# Editing a nanobody against a DUF6455 family protein

The target is a DUF6455 family protein from an unclassified Actibacterium.

Target sequence: MFGFAKLEEHGKLVDKMADAVGVDLDEMEQRGELSLEAREDLVKRCVGCADTCDCQQYLAQTPPGSAEAAPDYCLNRDAFAAMRGAKG

Starting nanobody, numbered sequentially rather than by antibody convention: QVQLVESGGGLVQAGGSLRLSCAASGYTFSGLILGWFRQAPGKEREGVAAMMWSREFALYADSVKGRFTISRDKGKNTVYLQMDSLKPEDTATYYCAALDRRRRRGPKYHWGQGTQVTVSS

The predicted pose of the binder on its target:
């Protein structure tokens, strides 16, 4: 699956990983704390990930808010950490 | 009611070019995933090109890389598909699609009705 489906899949992975580490991207965007461009950058980085299978398995077993950090292989790990730190 | 309207299809000889357009009145593509799909008779619908609106980050099917270009015009709220070096195999109905992934409203998929592209040898 490529193109539209790939962007859709990785968008879902980004949203679910954010949820796992306690970050609500929709809420941040609504409050003006996350630009549309920055949110798209998260998806662009995720599309470059080689570990989609591992990511999907991890997220299937990780409830929202249950993780302190994204897995080491996640290309958005540092971005999510910054968002968590900003919330305190 | 959101409706996507494709235009620019037609009959063209192999090696020729066409430019498809996709627009929606009263609806903005900001924050959405945009794409073009095609379906030939007897085949499954397949994705051709896709992009994220704000960064204009685009992905293509291998069969069209280097020949097709997805783009957009923010001022006209329009997505384009420039099709160059057309082959008879590109003959299909082409559909524009948009996806809003913001969960507050739920995922909303929007499809156009399609425009025919016919490439003759």
């Amino acid at each position: 699956m490529f193109g539209f489906a790939k962007l859709e899949e990785h968008g879902k992975l980004v949203d679910k990983m954010a949820d796992a580490v306690g970050v609500d991207l929709d809420e941040m965007e609504q409050r003006g704390e996350l630009s549309l461009e920055a949110r798209e950058d998260l998806v662009k980085r995720c599309v470059g990930c080689a570990d989609t299978c591992d990511c999907q398995q991890y997220l299937a077993q990780t409830p929202p808010g249950s993780a302190e950090a994204a897995p080491d292989y996640c290309l958005n790990r540092d971005a999510f950490a910054a968002m968590r730190g900003a919330k305190g | 009611q959101v409706q996507l309207v494709e235009s620019g299809g037609g009959l063209v000889q192999a090696g020729g070019s066409l430019r498809l357009s996709c627009a929606a009145s009263g609806y903005t593509f900001s924050g959405l995933i945009l794409g073009w799909f095609r379906q030939a008779p007897g085949k499954e619908r397949e994705g051709v090109a896709a992009m994220m609106w704000s960064r204009e980050f685009a992905l293509y099917a291998d069969s069209v890389k280097g020949r097709f270009t997805i783009s957009r015009d923010k001022g006209k709220n329009t997505v384009y598909l420039q099709m160059d070096s057309l082959k008879p195999e590109d003959t299909a109905t082409y559909y524009c699609a948009a996806l809003d992934r913001r969960r507050r409203r739920g995922p909303k998929y929007h499809w156009g009705q399609g425009t025919q592209v016919t490439v003759s040898s």

Every structure here is predicted, and every binding outcome is computed from those structures, not measured.

## Trial 1

Q: The binder's Arg55, in CDR2, lies against target Glu37 and Glu40 and forms a salt bridge with Asp41. Is serine in place of Arg55 predicted to bind more strongly, more weakly or the same?

A: More strongly, making this the current lead. Serine gives up the salt bridge, keeps a backbone hydrogen bond to Glu40 and adds another bond to it. A short polar group seems to suit this acidic patch better than a long charged one.

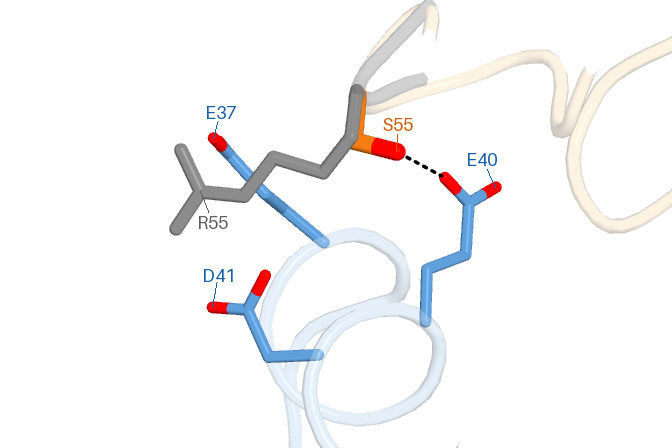
Serine in place of Arg55 near target Glu37, Glu40 and Asp41, with the old side chain gray, the new one orange and target residues blue. Throughout, dashed lines are the polar contacts of just the one model drawn; a bond that most other predictions lack is treated as absent in the text.

## Trial 2

Q: In CDR2, Met52 contacts target Leu7, Glu40, Val43 and Lys44. Leu32 in CDR1 grazes Glu40, and Arg104 in CDR3 has no lasting contact. What is expected from phenylalanine in place of Leu32, leucine in place of Met52 and lysine in place of Arg104?

A: Probably improved binding, and all three are kept. Leu52 retains methionine's partners except Lys44, while Phe32 and Lys104 make little or no contact. The binder's Arg101 also shifts from target Gly11 and Asp15 to Glu29 and Arg39. Leucine may fit the hydrophobic patch more neatly, but no edit is isolated.

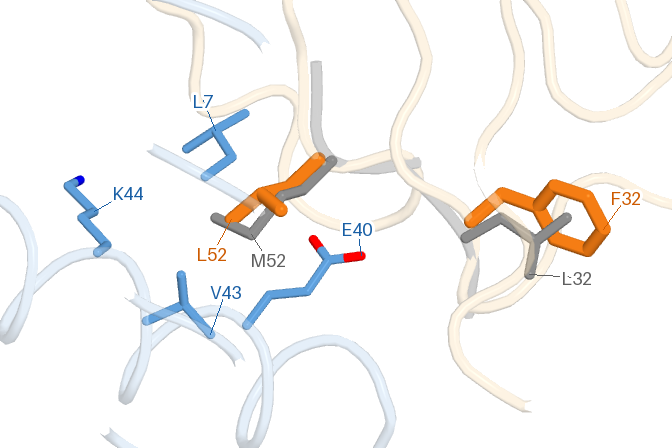
Leucine in place of Met52 and phenylalanine in place of Leu32, with target Leu7, Glu40, Val43 and Lys44.

## Trial 3

Q: The binder's Ser55 hydrogen-bonds to target Glu40. What's the predicted verdict on asparagine in place of Ser55?

A: Favorable: stronger binding, and it becomes the current lead. Asn55 keeps its backbone bond to Glu40 and now bonds to both that residue's backbone and Asp41. The amide's extra reach likely lets it link the two acidic residues.

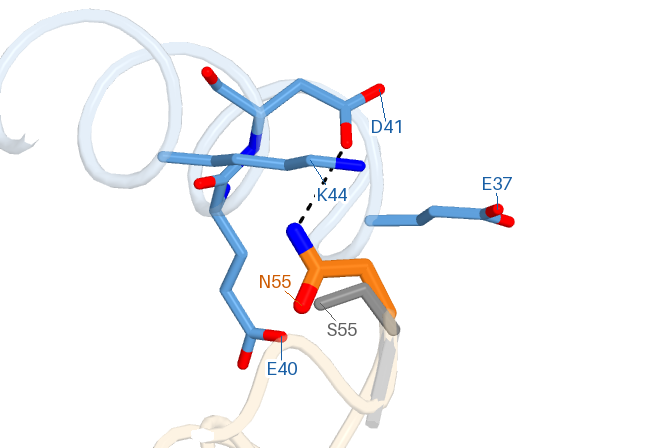
Asparagine in place of Ser55, with target Glu37, Glu40, Asp41 and Lys44.

## Trial 4

Q: Asn55 bonds to target Glu40 and Asp41, while Arg105 and Pro107 in CDR3 have no stable partners. With valine in place of Asn55, tyrosine in place of Arg105 and tyrosine in place of Pro107, is predicted binding stronger, weaker or unchanged?

A: Weaker, so the current lead stays. Val55 rests against Glu37 and Glu40 but can hydrogen-bond only through its backbone. Tyr107 reaches target Lys12 and bonds to Asp15, and Tyr105 finds no partner. Losing the amide plausibly outweighs these gains, though the edits are not separated.

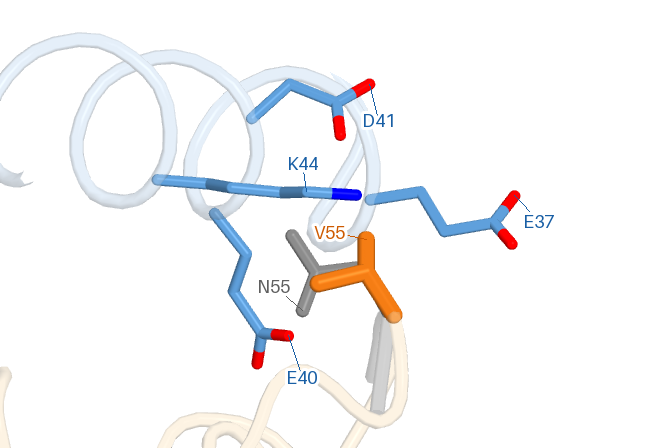
Valine in place of Asn55, with target Glu37, Glu40, Asp41 and Lys44.

## Trial 5

Q: Gly35 in CDR1 brushes target Phe4, and the binder's Leu52 sits against Leu7, Glu40 and Val43. What is the expected outcome of leucine in place of Gly35 and arginine in place of Leu52?

A: Probably much diminished binding, and both are dropped. No reliable bound arrangement emerges, so new contacts cannot be read. Arginine may push charge into a hydrophobic patch, or leucine may crowd Phe4.

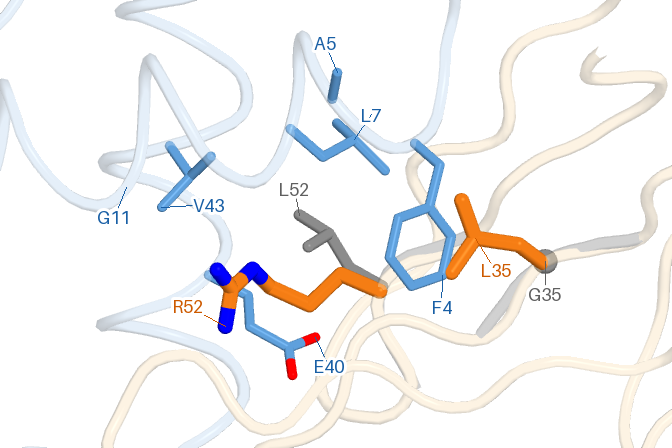
Arginine in place of Leu52 and leucine in place of Gly35, overlaid on the current lead's pose, with target Phe4, Ala5, Leu7, Gly11, Glu40 and Val43.

## Trial 6

Q: Gly35 lies near target Phe4, Leu52 meets Leu7, Glu40 and Val43, and Leu99 in CDR3 contacts Phe4 and Glu8. What's the predicted verdict on methionine in place of Gly35, asparagine in place of Leu52 and tyrosine in place of Leu99?

A: Unfavorable: weaker binding, and none is kept. Met35 reaches Phe4 and Tyr99 adds a hydrogen bond to Glu8, but the binder's Phe37 and Ala97 lose Phe4. Asn52 retains only Glu40. Disrupted hydrophobic packing at either site could explain the decline.

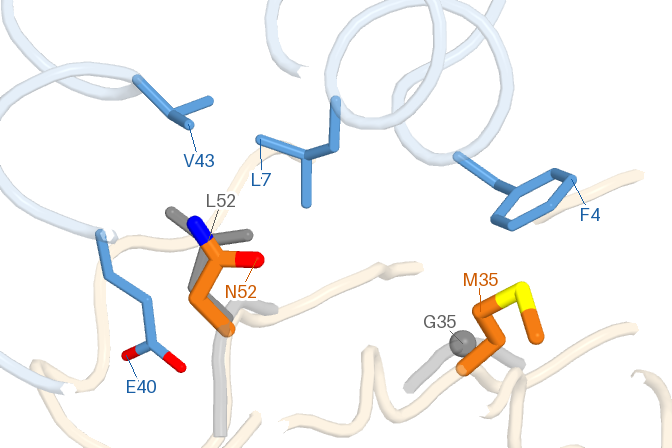
Asparagine in place of Leu52 and methionine in place of Gly35, with target Phe4, Leu7, Glu40 and Val43.

## Trial 7

Q: In CDR1, Ile33 contacts target Phe4, Leu7 and Glu8, and Leu34 skims Phe4. Phe57 in CDR2 covers Leu7, Lys44 and Val47. Do phenylalanine in place of Ile33, phenylalanine in place of Leu34 and isoleucine in place of Phe57 strengthen, weaken or preserve predicted binding?

A: They weaken it greatly and are discarded. The complex cannot be modelled with confidence. All three remain hydrophobic, so shape is the likely problem, whether from added bulk in CDR1 or the missing ring at 57.

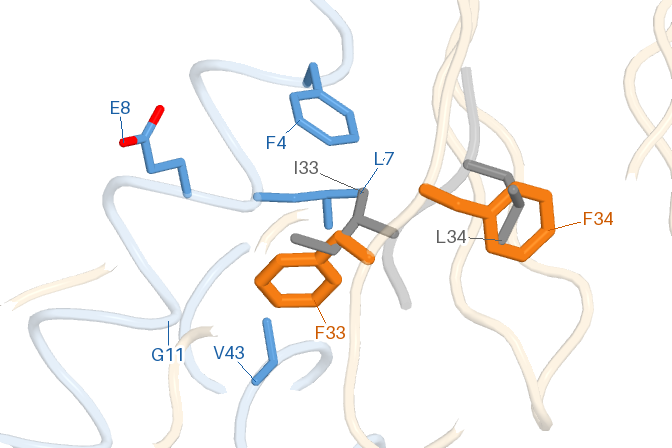
Phenylalanine in place of both Ile33 and Leu34, with target Phe4, Leu7, Glu8, Gly11 and Val43.

## Trial 8

Q: Gly31 in CDR1 is marginally in touch with target Leu36 and Glu40. Ser54 in CDR2 contacts Leu36 and Glu37 and hydrogen-bonds to Glu40. What is expected from leucine in place of Gly31 and asparagine in place of Ser54?

A: Probably improved binding, and the pair joins the current lead. Asn54 keeps serine's interactions and also packs against Glu40. Leu31 has no consistent partner, though the neighboring Phe32 now meets target Val43. Fuller packing with the bonds preserved may help, but the credit cannot be divided.

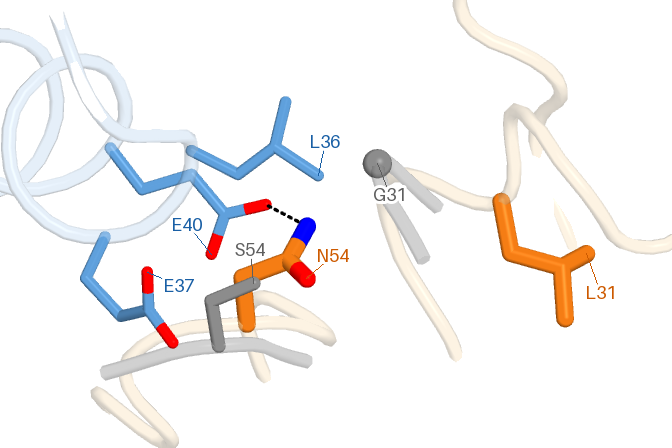
Asparagine in place of Ser54 and leucine in place of Gly31, with target Leu36, Glu37 and Glu40.

## Trial 9

Q: Lys108 in CDR3 forms a salt bridge with target Glu8 but sits near the similarly charged Lys12. What's the predicted verdict on arginine in place of Lys108?

A: Indifferent: no real change, so lysine stays. Arginine holds no lasting contact. The lost attraction and the relieved repulsion may roughly cancel.

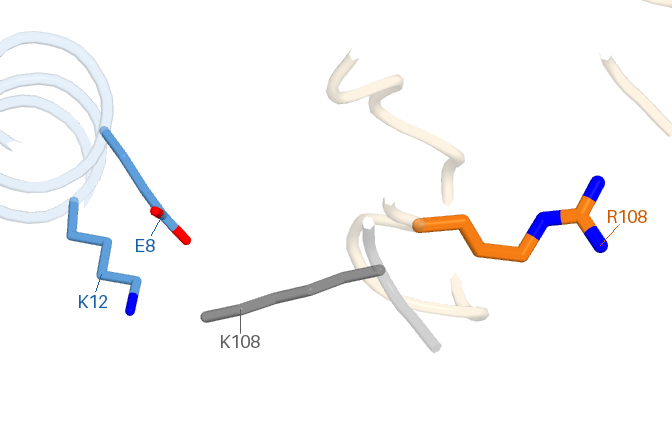
Arginine in place of Lys108, with target Glu8 and Lys12.

## Trial 10

Q: The binder's Leu52 lies against target Leu7, Glu40 and Val43. Is phenylalanine in place of Leu52 a stronger, weaker or equivalent binder in the predictions?

A: Much weaker, and leucine stays. The ring keeps those partners and adds Lys44, but the binder's Asn54 loses Glu37, Asn55 loses its bond to the Glu40 backbone, and Lys74 loses a salt bridge to Glu37. Flexible methionine also reached Lys44, so the ring's rigid bulk is the likelier cause.

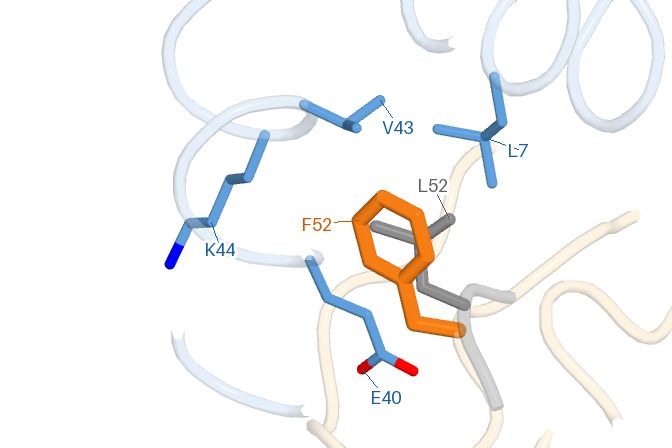
Phenylalanine in place of Leu52, with target Leu7, Glu40, Val43 and Lys44.

## Trial 11

Q: Tyr109 in CDR3 contacts target Phe4 and hydrogen-bonds to Glu8. What is the expected outcome of arginine in place of Tyr109?

A: Probably unchanged binding, and tyrosine is retained. Arg109 still touches Phe4 and forms a salt bridge with Glu8. Either residue apparently supplies both a packing surface and a partner for the acid.

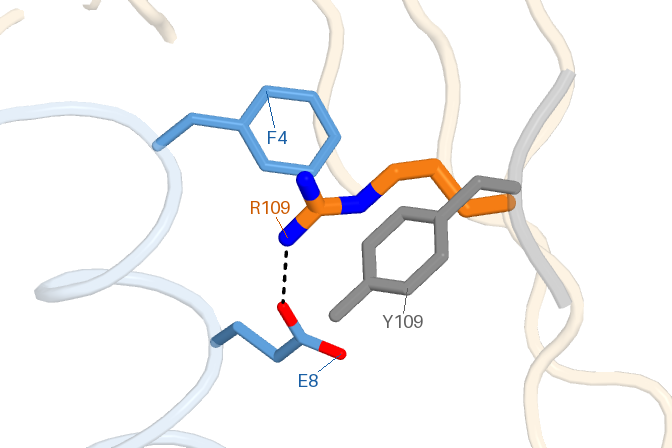
Arginine in place of Tyr109, with target Phe4 and Glu8.

## Trial 12

Q: Leu52 contacts target Leu7, Glu40 and Val43, while Tyr109 meets Phe4 and bonds to Glu8. What's the predicted verdict on valine in place of Leu52 and tryptophan in place of Tyr109?

A: Strongly unfavorable: much weaker binding, so neither is adopted. Valine falls short of Val43. Tryptophan touches Phe4 and Glu8 without the hydrogen bond, and the binder's Leu99 loses Phe4. An underfilled patch, a lost bond or both could be responsible.

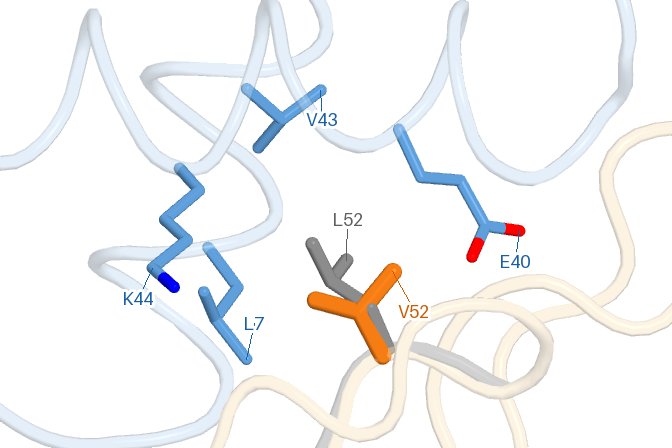
Valine in place of Leu52, with target Leu7, Glu40, Val43 and Lys44.

## Trial 13

Q: The binder's Asn54 rests against target Leu36, Glu37 and Glu40, bonding to Glu40 through backbone and side chain. Does leucine in place of Asn54 raise, lower or maintain predicted binding?

A: It lowers it, and asparagine stays. Leucine packs against the same residues but loses the side-chain bond, and the binder's Lys74 parts from Glu37. Since the two side chains are similar in size, polarity seems to matter here.

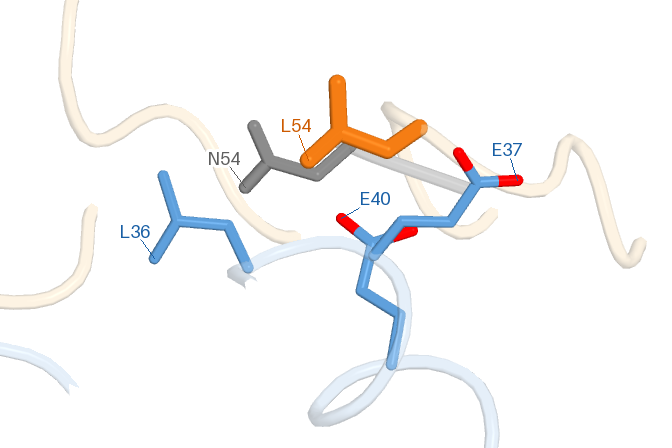
Leucine in place of Asn54, with target Leu36, Glu37 and Glu40.

## Trial 14

Q: Ile33 contacts target Phe4, Leu7 and Glu8, and Trp53 in CDR2 just reaches Glu40. What is expected from tryptophan in place of Ile33 and histidine in place of Trp53?

A: Probably much diminished binding, leaving the current lead as it is. Trp33 keeps isoleucine's partners and adds Val43, which the binder's Phe32 loses, while His53 remains peripheral. Together with trial 7, this suggests that rings crowd position 33, although neither trial tests that alone.

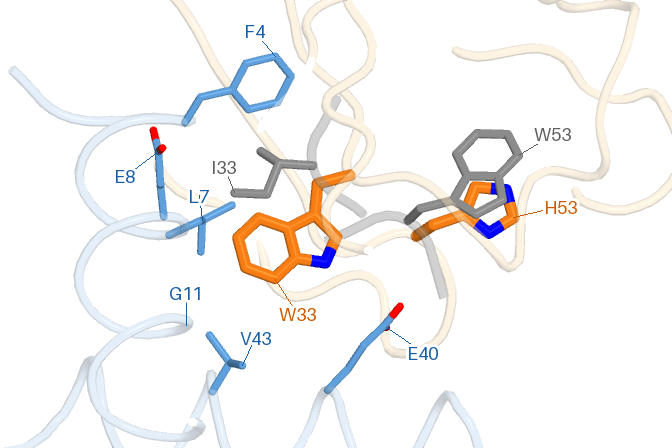
Tryptophan in place of Ile33 and histidine in place of Trp53, with target Phe4, Leu7, Glu8, Gly11, Glu40 and Val43.

## Trial 15

Q: The binder's Leu52 spans target Leu7, Glu40 and Val43. What's the predicted verdict on glycine in place of Leu52?

A: Strongly unfavorable: much weaker binding, and the edit is dropped. The prediction settles on no dependable complex. Removing the side chain probably leaves a cavity and may loosen CDR2. Given the phenylalanine result, this site seems to accept only a narrow range of sizes.

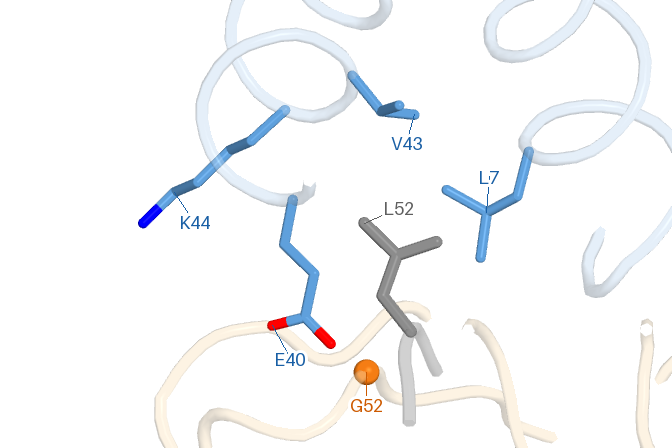
Glycine in place of Leu52, with target Leu7, Glu40, Val43 and Lys44.

## Trial 16

Q: Ala97 in CDR3 makes only glancing contact with target Phe4. Is serine in place of Ala97 predicted to bind better, worse or equally well?

A: About equally well, so alanine remains. Serine is just as marginal to Phe4, and its small hydroxyl apparently neither helps nor obstructs.

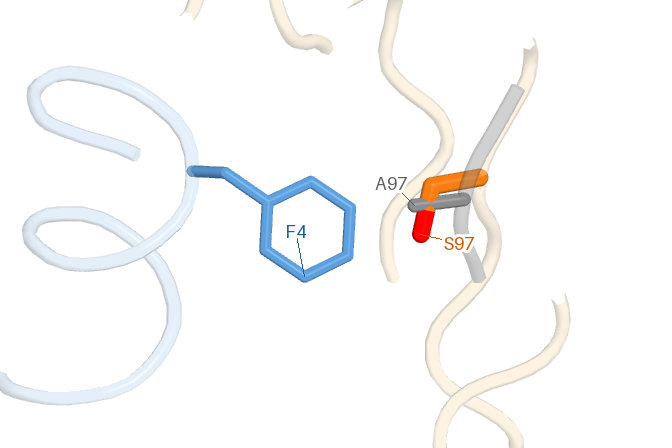
Serine in place of Ala97, with target Phe4.

## Trial 17

Q: Ala50 in CDR2 sits against target Gly3 and Phe4. What is the expected outcome of threonine in place of Ala50?

A: Probably improved binding, and it becomes the current lead. Thr50 contacts Phe2 and Phe4. In the binder's framework, Phe37 gains Gly3 and Gly47 forms a backbone-to-backbone hydrogen bond with Phe2. Leu31 also reaches target Arg39, while a few other contacts lapse. The slightly larger side chain may seat the target's N-terminal loop more snugly.

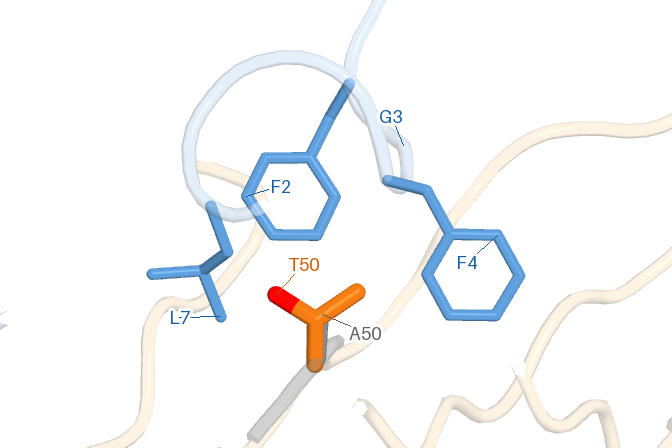
Threonine in place of Ala50, with target Phe2, Gly3, Phe4 and Leu7.

## The best design and what the target wants

The best design comes from trial 17. It carries Leu31, Phe32, Thr50, Leu52, Asn54, Asn55 and Lys104, has a confidently modelled interface, and is predicted to bind far better than the start.

Final sequence: QVQLVESGGGLVQAGGSLRLSCAASGYTFSLFILGWFRQAPGKEREGVATMLWNNEFALYADSVKGRFTISRDKGKNTVYLQMDSLKPEDTATYYCAALDRRRKRGPKYHWGQGTQVTVSS

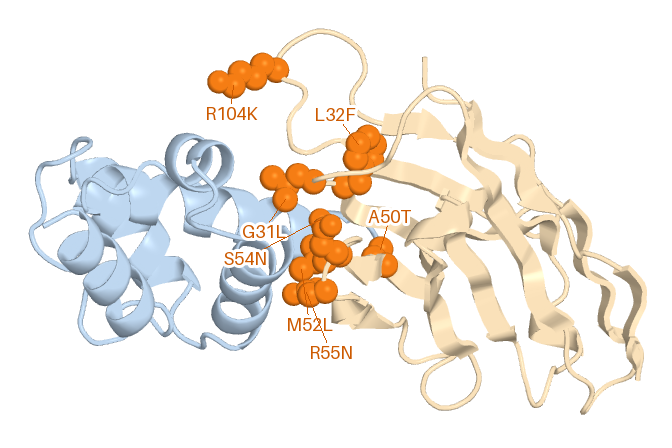
The whole final complex, with the target pale blue, the binder pale orange and the side chains that differ from the start as orange spheres.

The predictions favor close-fitting hydrophobic cover for target Phe2, Phe4, Leu7, Val43 and Val47. The binder supplies it with Ile33, Phe37, Thr50, Leu52, Phe57, Leu59 and Leu99. Position 52 appears especially selective, with leucine preferred and phenylalanine or glycine very costly.

At target Glu40 and Asp41, the predictions favor short hydrogen-bonding side chains, with asparagine at binder positions 54 and 55. Near target Glu8, position 109 accepts tyrosine or arginine. The binder's Arg101 and Arg102 pair with target Asp15 and Glu29, but neither is tested directly.

The predictions argue against nonpolar residues at 54 and, less directly, at 55. Combined edits also caution against rings at 33, bulk at 35, and valine, asparagine or arginine at 52. An added contact is not expected to help if it disturbs the packing and hydrogen bonds around it.